# Side-chain swaps in a minibinder for a Pam3 plug gp18 domain protein

The surface covered by the binder lay near the target's N terminus, where a proline-rich loop ran into a β-strand. It offered nonpolar side chains to pack against and backbone groups for hydrogen bonding. The target was a cyanophage baseplate Pam3 plug gp18 domain-containing protein from Acetobacteraceae, and the sequence may represent one domain of it.

Target sequence: MIQIPLIPTPSQTMNVVLNQQSYRLDLYQRSTGLYLNLWRNSAMIVSGALCQNKNPIIHASYLGIGGDLLFIDTLGNDDPRYDGLGSRFILVFIAAGEKQ

Starting binder, 72 residues: DRRMLDRLRRALESLGVPAVVEPEGRSLFFSVPIRIGGQEERFDVRLDRAPETPEDVELIRRAVELRLRLAQ

Predicted structure:
């Protein structure tokens, strides 16, 4: 399990390394929630996924990643919001073979 | 603003990596070199807000530090 470093700001984009491969991650706050895009090179493999507490973001959208991303509320059971990113709300990558 | 940007540059330099820090209006772009599997890449981040407090700078420094450790 790896924590993705995030900064508490309404919008950010960064490259991340997941399972030894590079991706580009966008996070953006809307009135309805925090949303995520994930890119592999120039291809958007996850588009506008609503980030929810303990809910896998990728599901089966891209099996080549070898795991999934999910947010965890470290203080309660709320969905992530931009002002708590990197502290209250952490984003983690869990490799497919890490549990069980 | 400019004071926090200078603070950010120093904080990133303290991690031992040459960082590029470029304000873009109210936004911020920064870039630091990382190594992934022996290949040199960059950790490029664009934020919609530049740091306004020392705490903002520290949060960015911690994010970069974690990224550098995860790139091993």
């Amino acid at each position: 399990m790896i924590q993705i470093p995030l900064i508490p700001t309404p919008s950010q984009t960064m490259n991340v390394v997941l399972n030894q491969q590079s991706y580009r991650l966008d996070l953006y706050q809307r009135s309805t929630g925090l949303y995520l895009n994930l890119w592999r090179n120039s291809a958007m493999i996850v588009s506008g996924a609503l980030c929810q507490n303990k809910n896998p973001i990728i599901h089966a959208s891209y099996l080549g990643i070898g795991g999934d991303l999910l947010f965890i509320d470290t203080l309660g059971n709320d969905d992530p919001r931009y002002d708590g990113l990197g502290s209250r709300f952490i984003l983690v990558f869990i490799a497919a073979g890490e549990k069980q | 603003d400019r004071r926090m940007l200078d603070r950010l540059r120093r904080a990133l330099e303290s991690l031992g990596v040459p960082a590029v820090v470029e304000p873009e209006g109210r936004s911020l772009f920064f870039s630091v070199p990382i190594r992934i599997g022996g290949q040199e890449e960059r950790f490029d981040v664009r934020l919609d807000r530049a740091p306004e407090t020392p705490e903002d700078v520290e949060l960015i420094r911690r994010a970069v530090e974690l990224r550098l450790r995860l790139a091993q």

The binder's third strand ran along the target's strand, which extended from Ser11 to Val17, while its second helix lay against the target's loop between Ile2 and Pro8. All structures and changes in binding described here were computed, and none was checked by measurement.

Each variant carried one swap in the binder and was compared with the parent sequence, meaning the best design up to that point.

## R46L

R46L was predicted to be harmless, and the parent sequence stayed as it was. Binder Arg46, in the third strand, formed a backbone-to-backbone hydrogen bond with target Thr13, and leucine did the same. Because this bond used only main-chain atoms, the side chain probably mattered little.

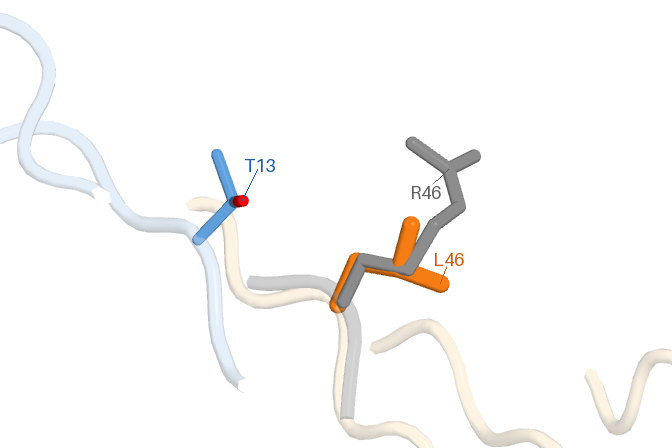
The R46L swap beside target Thr13, with the old side chain in gray, the new one in orange and target residues in blue. Dashes in these pictures mark polar contacts in a single prediction; the discussion ignores those that don't recur across predictions.

## R67A

With R67A, computed binding went up sharply, and the variant became the parent sequence. Binder position 67, in the second helix, lay against target Pro5 as either arginine or alanine, and after the swap binder Phe43 also reached that proline. Removing a long, charged side chain may have let the nonpolar surfaces settle together around the proline ring.

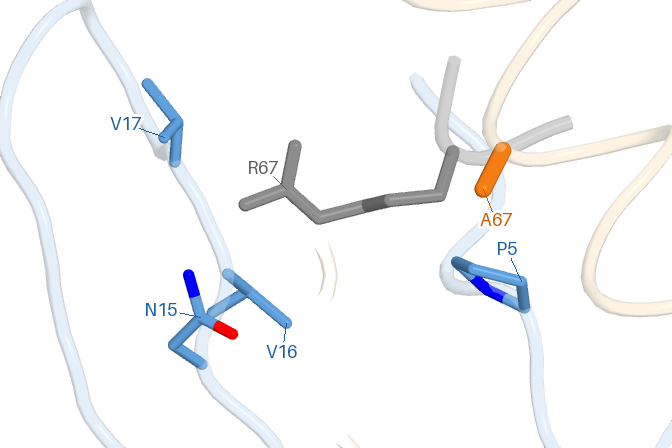
Binder swap R67A with target Pro5, Asn15, Val16 and Val17.

## I60K

I60K was predicted to be very harmful and was dropped. Binder Ile60, in the second helix, had rested on target Ile7, whereas the lysine variant could not be placed reliably on the target. Its contacts were therefore unknown, but a charged amine is a plausible misfit where hydrocarbon side chains meet.

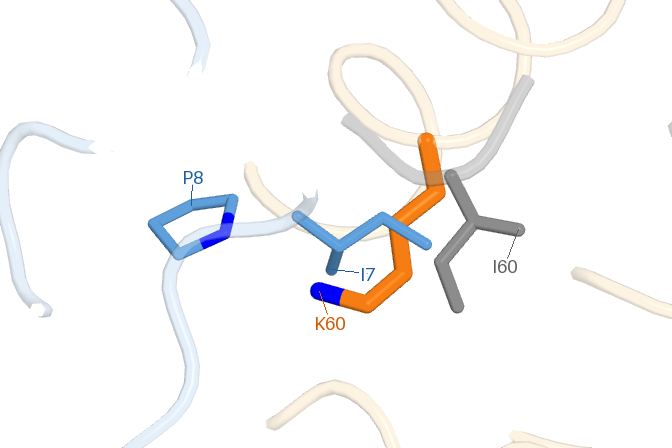
I60K near target Ile7 and Pro8, with the variant laid onto the parent's pose.

## L66F

Computed binding fell steeply with L66F, so leucine stayed. Further along the same helix, binder Leu66 had fitted against target Gln3 and Pro5. Phenylalanine yielded no dependable model of the complex. Although also nonpolar, its flat, rigid ring may have suited this spot less well than leucine's branched chain.

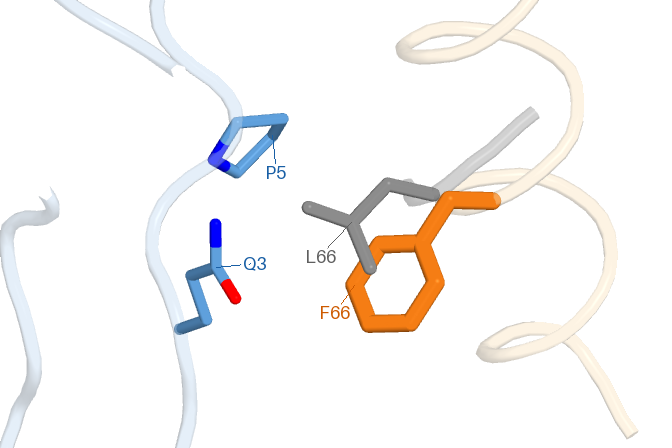
L66F superimposed on the parent's pose, with target Gln3 and Pro5.

## R49E

R49E was predicted to diminish binding greatly and was not kept. Binder Arg49, in the loop after the third strand, had leaned on target Pro10, while glutamate only grazed target Thr9. Next door, binder Asp48 lost its hydrogen bonds to target Thr9 and to the backbone of target Ser11. A new negative charge beside that aspartate may have disturbed its position.

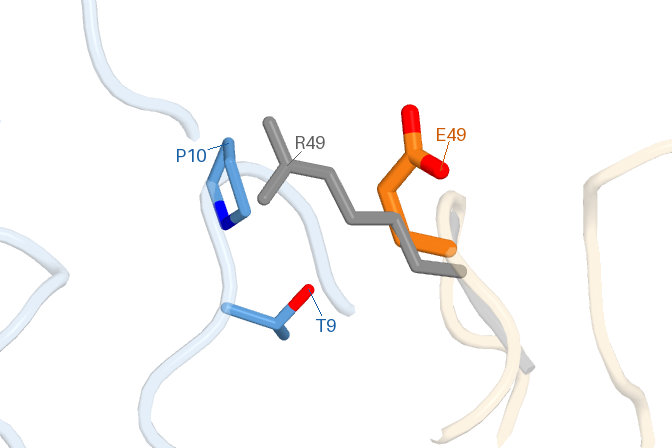
Binder swap R49E alongside target Thr9 and Pro10.

## F43M

F43M sent computed binding far down and was rejected. Like binder Phe43 in the third strand, methionine touched target Pro5 and Met14, but the binder shifted on the target. Binder Ile34, Ile36 and Ala63 gained contacts with target Pro5, Ile2 and Pro8, respectively. Meanwhile, the backbones of binder Arg42 and Asp44 lost hydrogen bonds to target Asn15, and binder Val45 left target Met14. The aromatic ring had apparently helped hold the strands in line, and the new packing did not compensate.

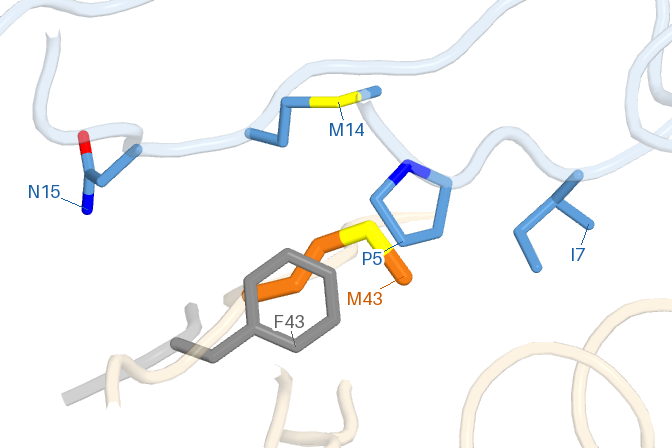
Binder swap F43M among target Pro5, Ile7, Met14 and Asn15.

## L66A

The L66A swap was predicted to be strongly harmful and was set aside. Where binder Leu66 had met target Gln3 and Pro5, alanine made no consistent contact, and binder Ala63 also lost touch with target Pro5. A methyl group was probably too short to support the helix against this part of the loop.

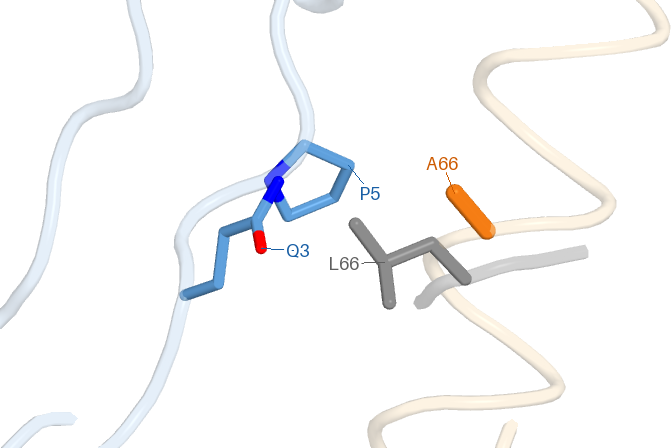
Binder swap L66A opposite target Gln3 and Pro5.

## L59N

L59N was predicted to boost binding greatly, and this variant became the parent sequence. Binder Leu59, in the second helix, had touched target Pro8, and asparagine kept that contact without adding a hydrogen bond to the target. A smaller, polar residue might suit the rim of the interface, but the contacts did not explain the gain.

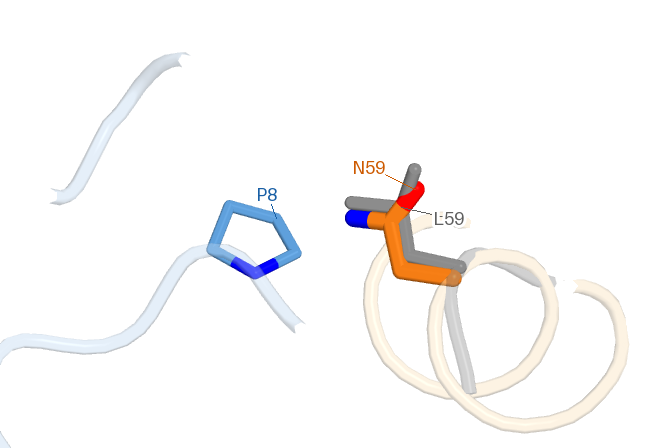
Binder swap L59N next to target Pro8.

## L47Y

For L47Y, computed binding went down a long way, and the parent sequence was retained. Binder Leu47, at the end of the third strand, had packed against target Ile7 and Thr9. Tyrosine kept Ile7 but traded Thr9 for target Gln12. Binder Phe30 came away from target Ile7, binder Phe43 left target Met14, and binder Asp44 lost a backbone hydrogen bond to target Asn15. Such scattered losses suggested that the larger ring had wedged the surfaces apart.

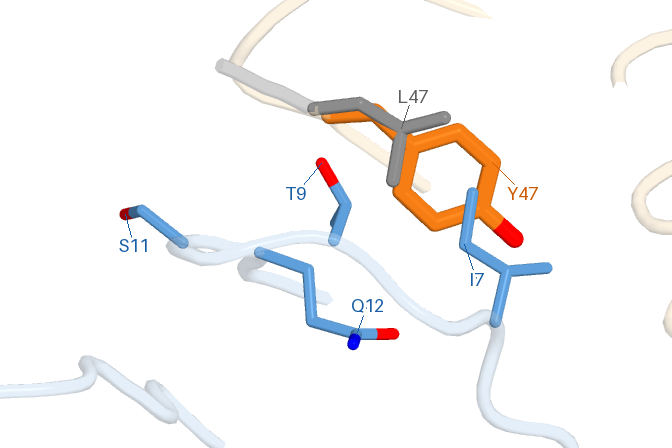
Binder swap L47Y with target Ile7, Thr9, Ser11 and Gln12.

## D44E

D44E left computed binding essentially unchanged and was not adopted. Binder Asp44, in the third strand, hydrogen-bonded to target Asn15 through its backbone, and glutamate preserved that arrangement. As at binder position 46, the main chain seemed to do the work, leaving room for a longer side chain.

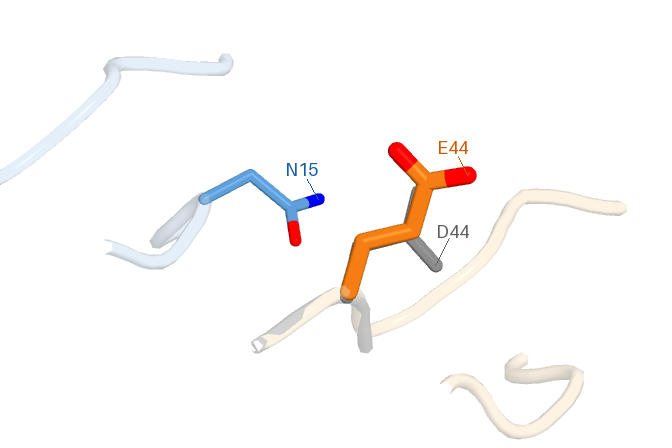
Binder swap D44E beside target Asn15.

## F43L

F43L was predicted to diminish binding severely, so phenylalanine remained. Leucine gave up the contacts of binder Phe43 with target Pro5 and Met14 and merely brushed target Asn15. Binder Leu47 gained a contact with target Gln12, but binder Asp44 lost its hydrogen bonds to target Asn15, and binder Val45 parted from target Met14. Both methionine and leucine had now loosened the strand pairing, suggesting that the ring's size and shape mattered beyond its nonpolar character.

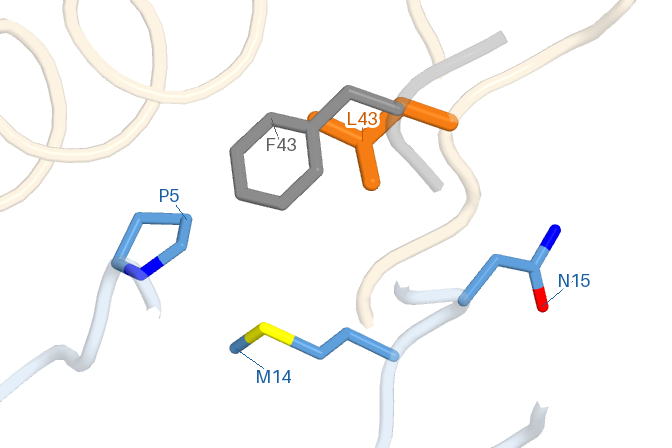
Binder swap F43L with target Pro5, Met14 and Asn15.

## L66Y

Computed binding went down with L66Y, and the swap was discarded. Tyrosine lay against target Gln3 and Pro5 just as binder Leu66 had, so the contacts gave no clear reason for the decline. The loss was milder than with phenylalanine or alanine. An aromatic ring could evidently be accommodated in the model, though perhaps less snugly than leucine.

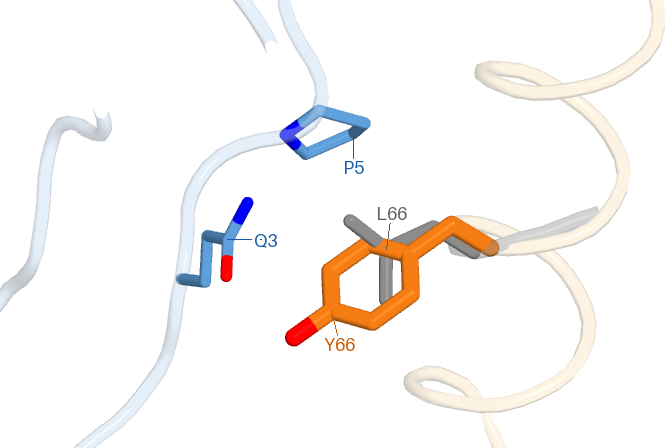
Binder swap L66Y against target Gln3 and Pro5.

## A63K

A63K was predicted to be highly harmful and went no further. Binder Ala63, in the middle of the second helix, had nestled against target Pro5 and Ile7. With lysine, the binder's position on the target became uncertain. A long, charged side chain probably found neither room nor a polar partner between these nonpolar residues.

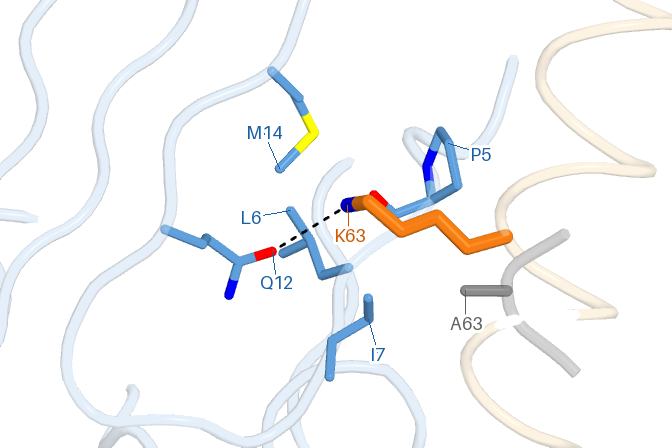
Binder swap A63K with target Pro5, Leu6, Ile7, Gln12 and Met14.

## D48Q

D48Q brought a large drop in computed binding, and aspartate was kept. Binder Asp48, in the loop after the third strand, had hydrogen-bonded to target Thr9 and packed against target Pro10 and Ser11. It had also bonded to the Ser11 backbone through both its main chain and its side chain. The glutamine variant produced no trustworthy complex. Being longer and neutral, glutamine probably could not reproduce the geometry of the short carboxylate.

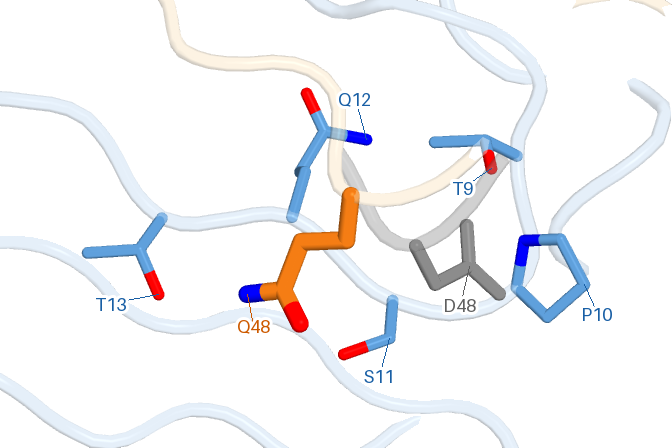
Binder swap D48Q near target Thr9, Pro10, Ser11, Gln12 and Thr13.

## V45L

V45L was predicted to diminish binding substantially and was not carried forward. Binder Val45, in the third strand, had touched target Met14, and leucine reached both Met14 and target Ile7. However, binder Phe30 lost target Ile7, binder Leu47 lost target Thr9, and the backbone of binder Arg42 lost its hydrogen bond to target Asn15. The added bulk seemed to crowd its neighbors, and leucine also lacks the β-branching that suits valine to strands.

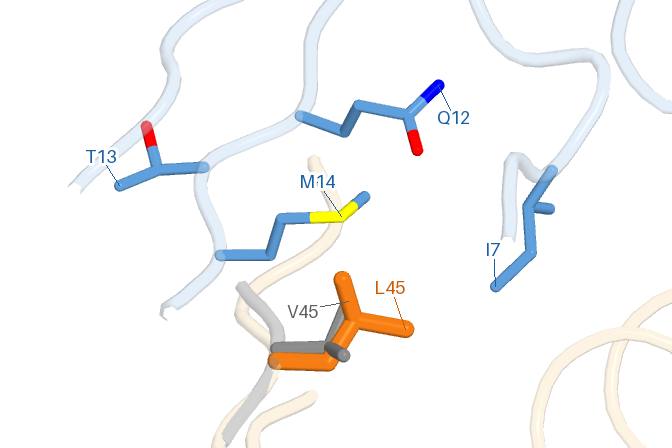
Binder swap V45L among target Ile7, Gln12, Thr13 and Met14.

## A63V

With A63V, computed binding dropped heavily, and the parent sequence stood. Valine kept the contacts of binder Ala63 with target Pro5 and Ile7, but binder Ile60, one helical turn away, no longer reached target Ile7. Taken with the lysine variant, this suggested a tight space in which even a modest nonpolar enlargement could prop the helix away from the target.

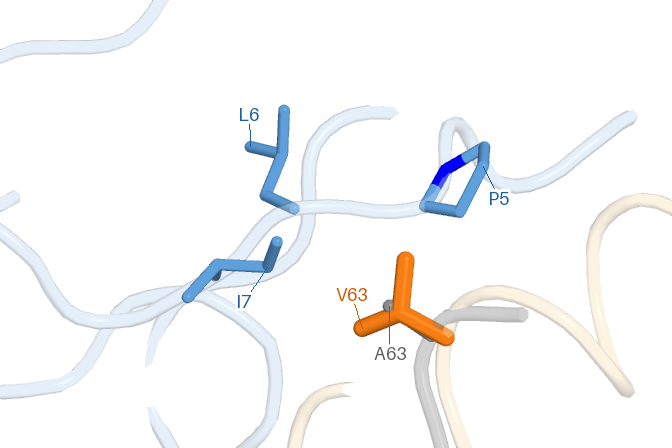
Binder swap A63V facing target Pro5, Leu6 and Ile7.

## L70N

L70N was predicted to be helpful and was taken into the parent sequence. Binder Leu70, near the end of the second helix, had touched target Ile2 in the starting design but by now only skimmed target Gln3. Asparagine formed a hydrogen bond to the backbone of that glutamine. The gain probably came from replacing an underused nonpolar group with an amide that could pair with the loop's main chain.

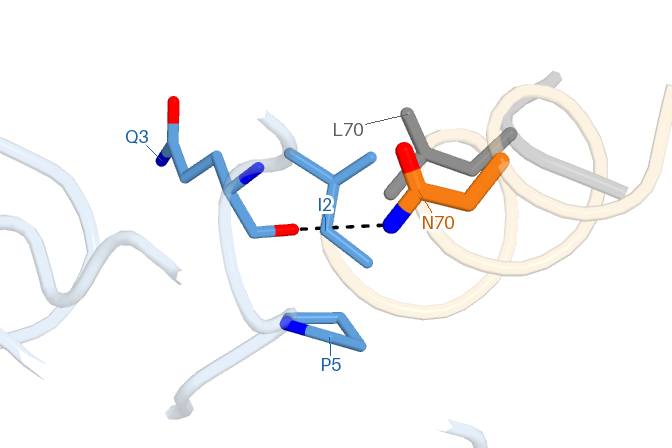
Binder swap L70N with target Ile2, Gln3 and Pro5.

## R49K

The R49K swap was predicted to be neutral, and arginine stayed. Lysine gave up the contact of binder Arg49 with target Pro10 and made only a glancing one with target Thr9. Glutamate had done likewise, but with lysine the hydrogen bonds of binder Asp48 survived. The comparison suggested that charge mattered more here than touching the proline.

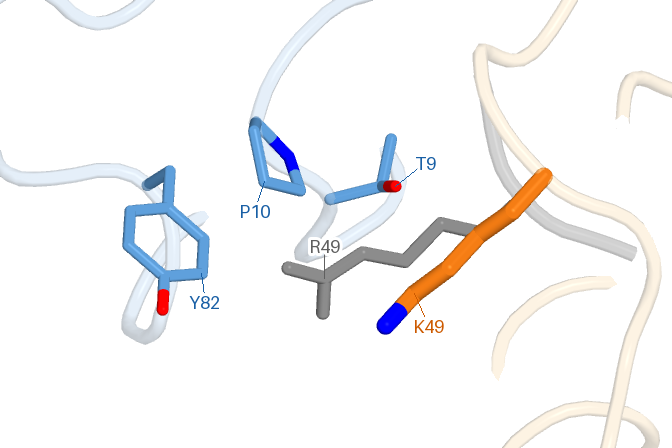
Binder swap R49K with target Thr9, Pro10 and Tyr82.

## L66E

L66E was predicted to be very harmful and was rejected. Binder Leu66 had covered target Gln3 and Pro5, while glutamate left the binder without a reliable placement. A carboxylate was probably a poor partner for the proline ring, and none of the replacements tried here had matched leucine.

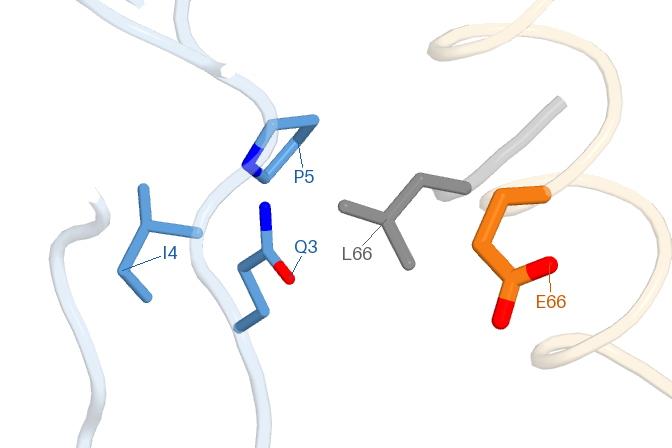
L66E overlaid on the parent's pose, with target Gln3, Ile4 and Pro5.

## The final design

The best design overall combined R67A, L59N and L70N, all in the second helix. Its computed binding was far above that of the starting binder, and its interface was modelled with confidence.

Final binder sequence: DRRMLDRLRRALESLGVPAVVEPEGRSLFFSVPIRIGGQEERFDVRLDRAPETPEDVENIRRAVELALRNAQ

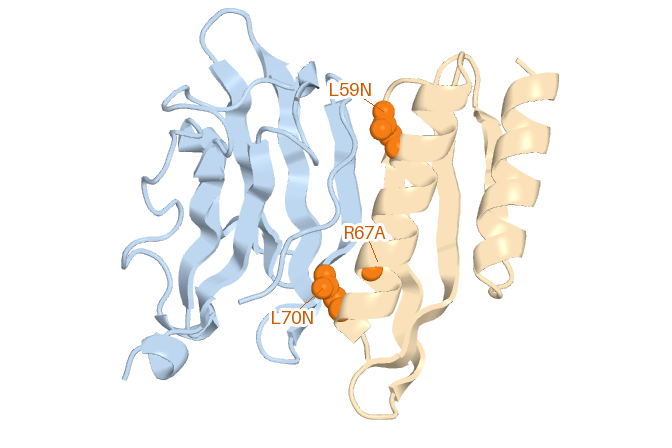
The whole final complex, with the target in pale blue, the binder in pale orange and the side chains that differ from the start as orange spheres.

## What this target wants from a binder

The predictions favored a binder strand paired with target Ser11, Thr13 and Asn15. Binder positions 44 and 46 contributed through their backbones and tolerated the swaps tried. The following loop did best with aspartate at 48, bonding to target Thr9 and Ser11, and with arginine or lysine at 49.

Around target Pro5, Ile7 and Met14, the models preferred closely fitted nonpolar side chains on the binder: phenylalanine at 43, valine at 45, leucine at 47 and 66, isoleucine at 60, and alanine at 63 and 67. Toward the ends of the helix they favored asparagine, at 59 beside target Pro8 and at 70 bonding to the backbone of target Gln3.

The changes to avoid in the binder, according to the predictions, were charges at 60, 63 or 66, an acidic residue at 49, and extra bulk at 45, 47 or 63. Exchanging the ring at 43 for methionine or leucine, lengthening Asp48 to glutamine, and making Leu66 small or aromatic also lowered computed binding.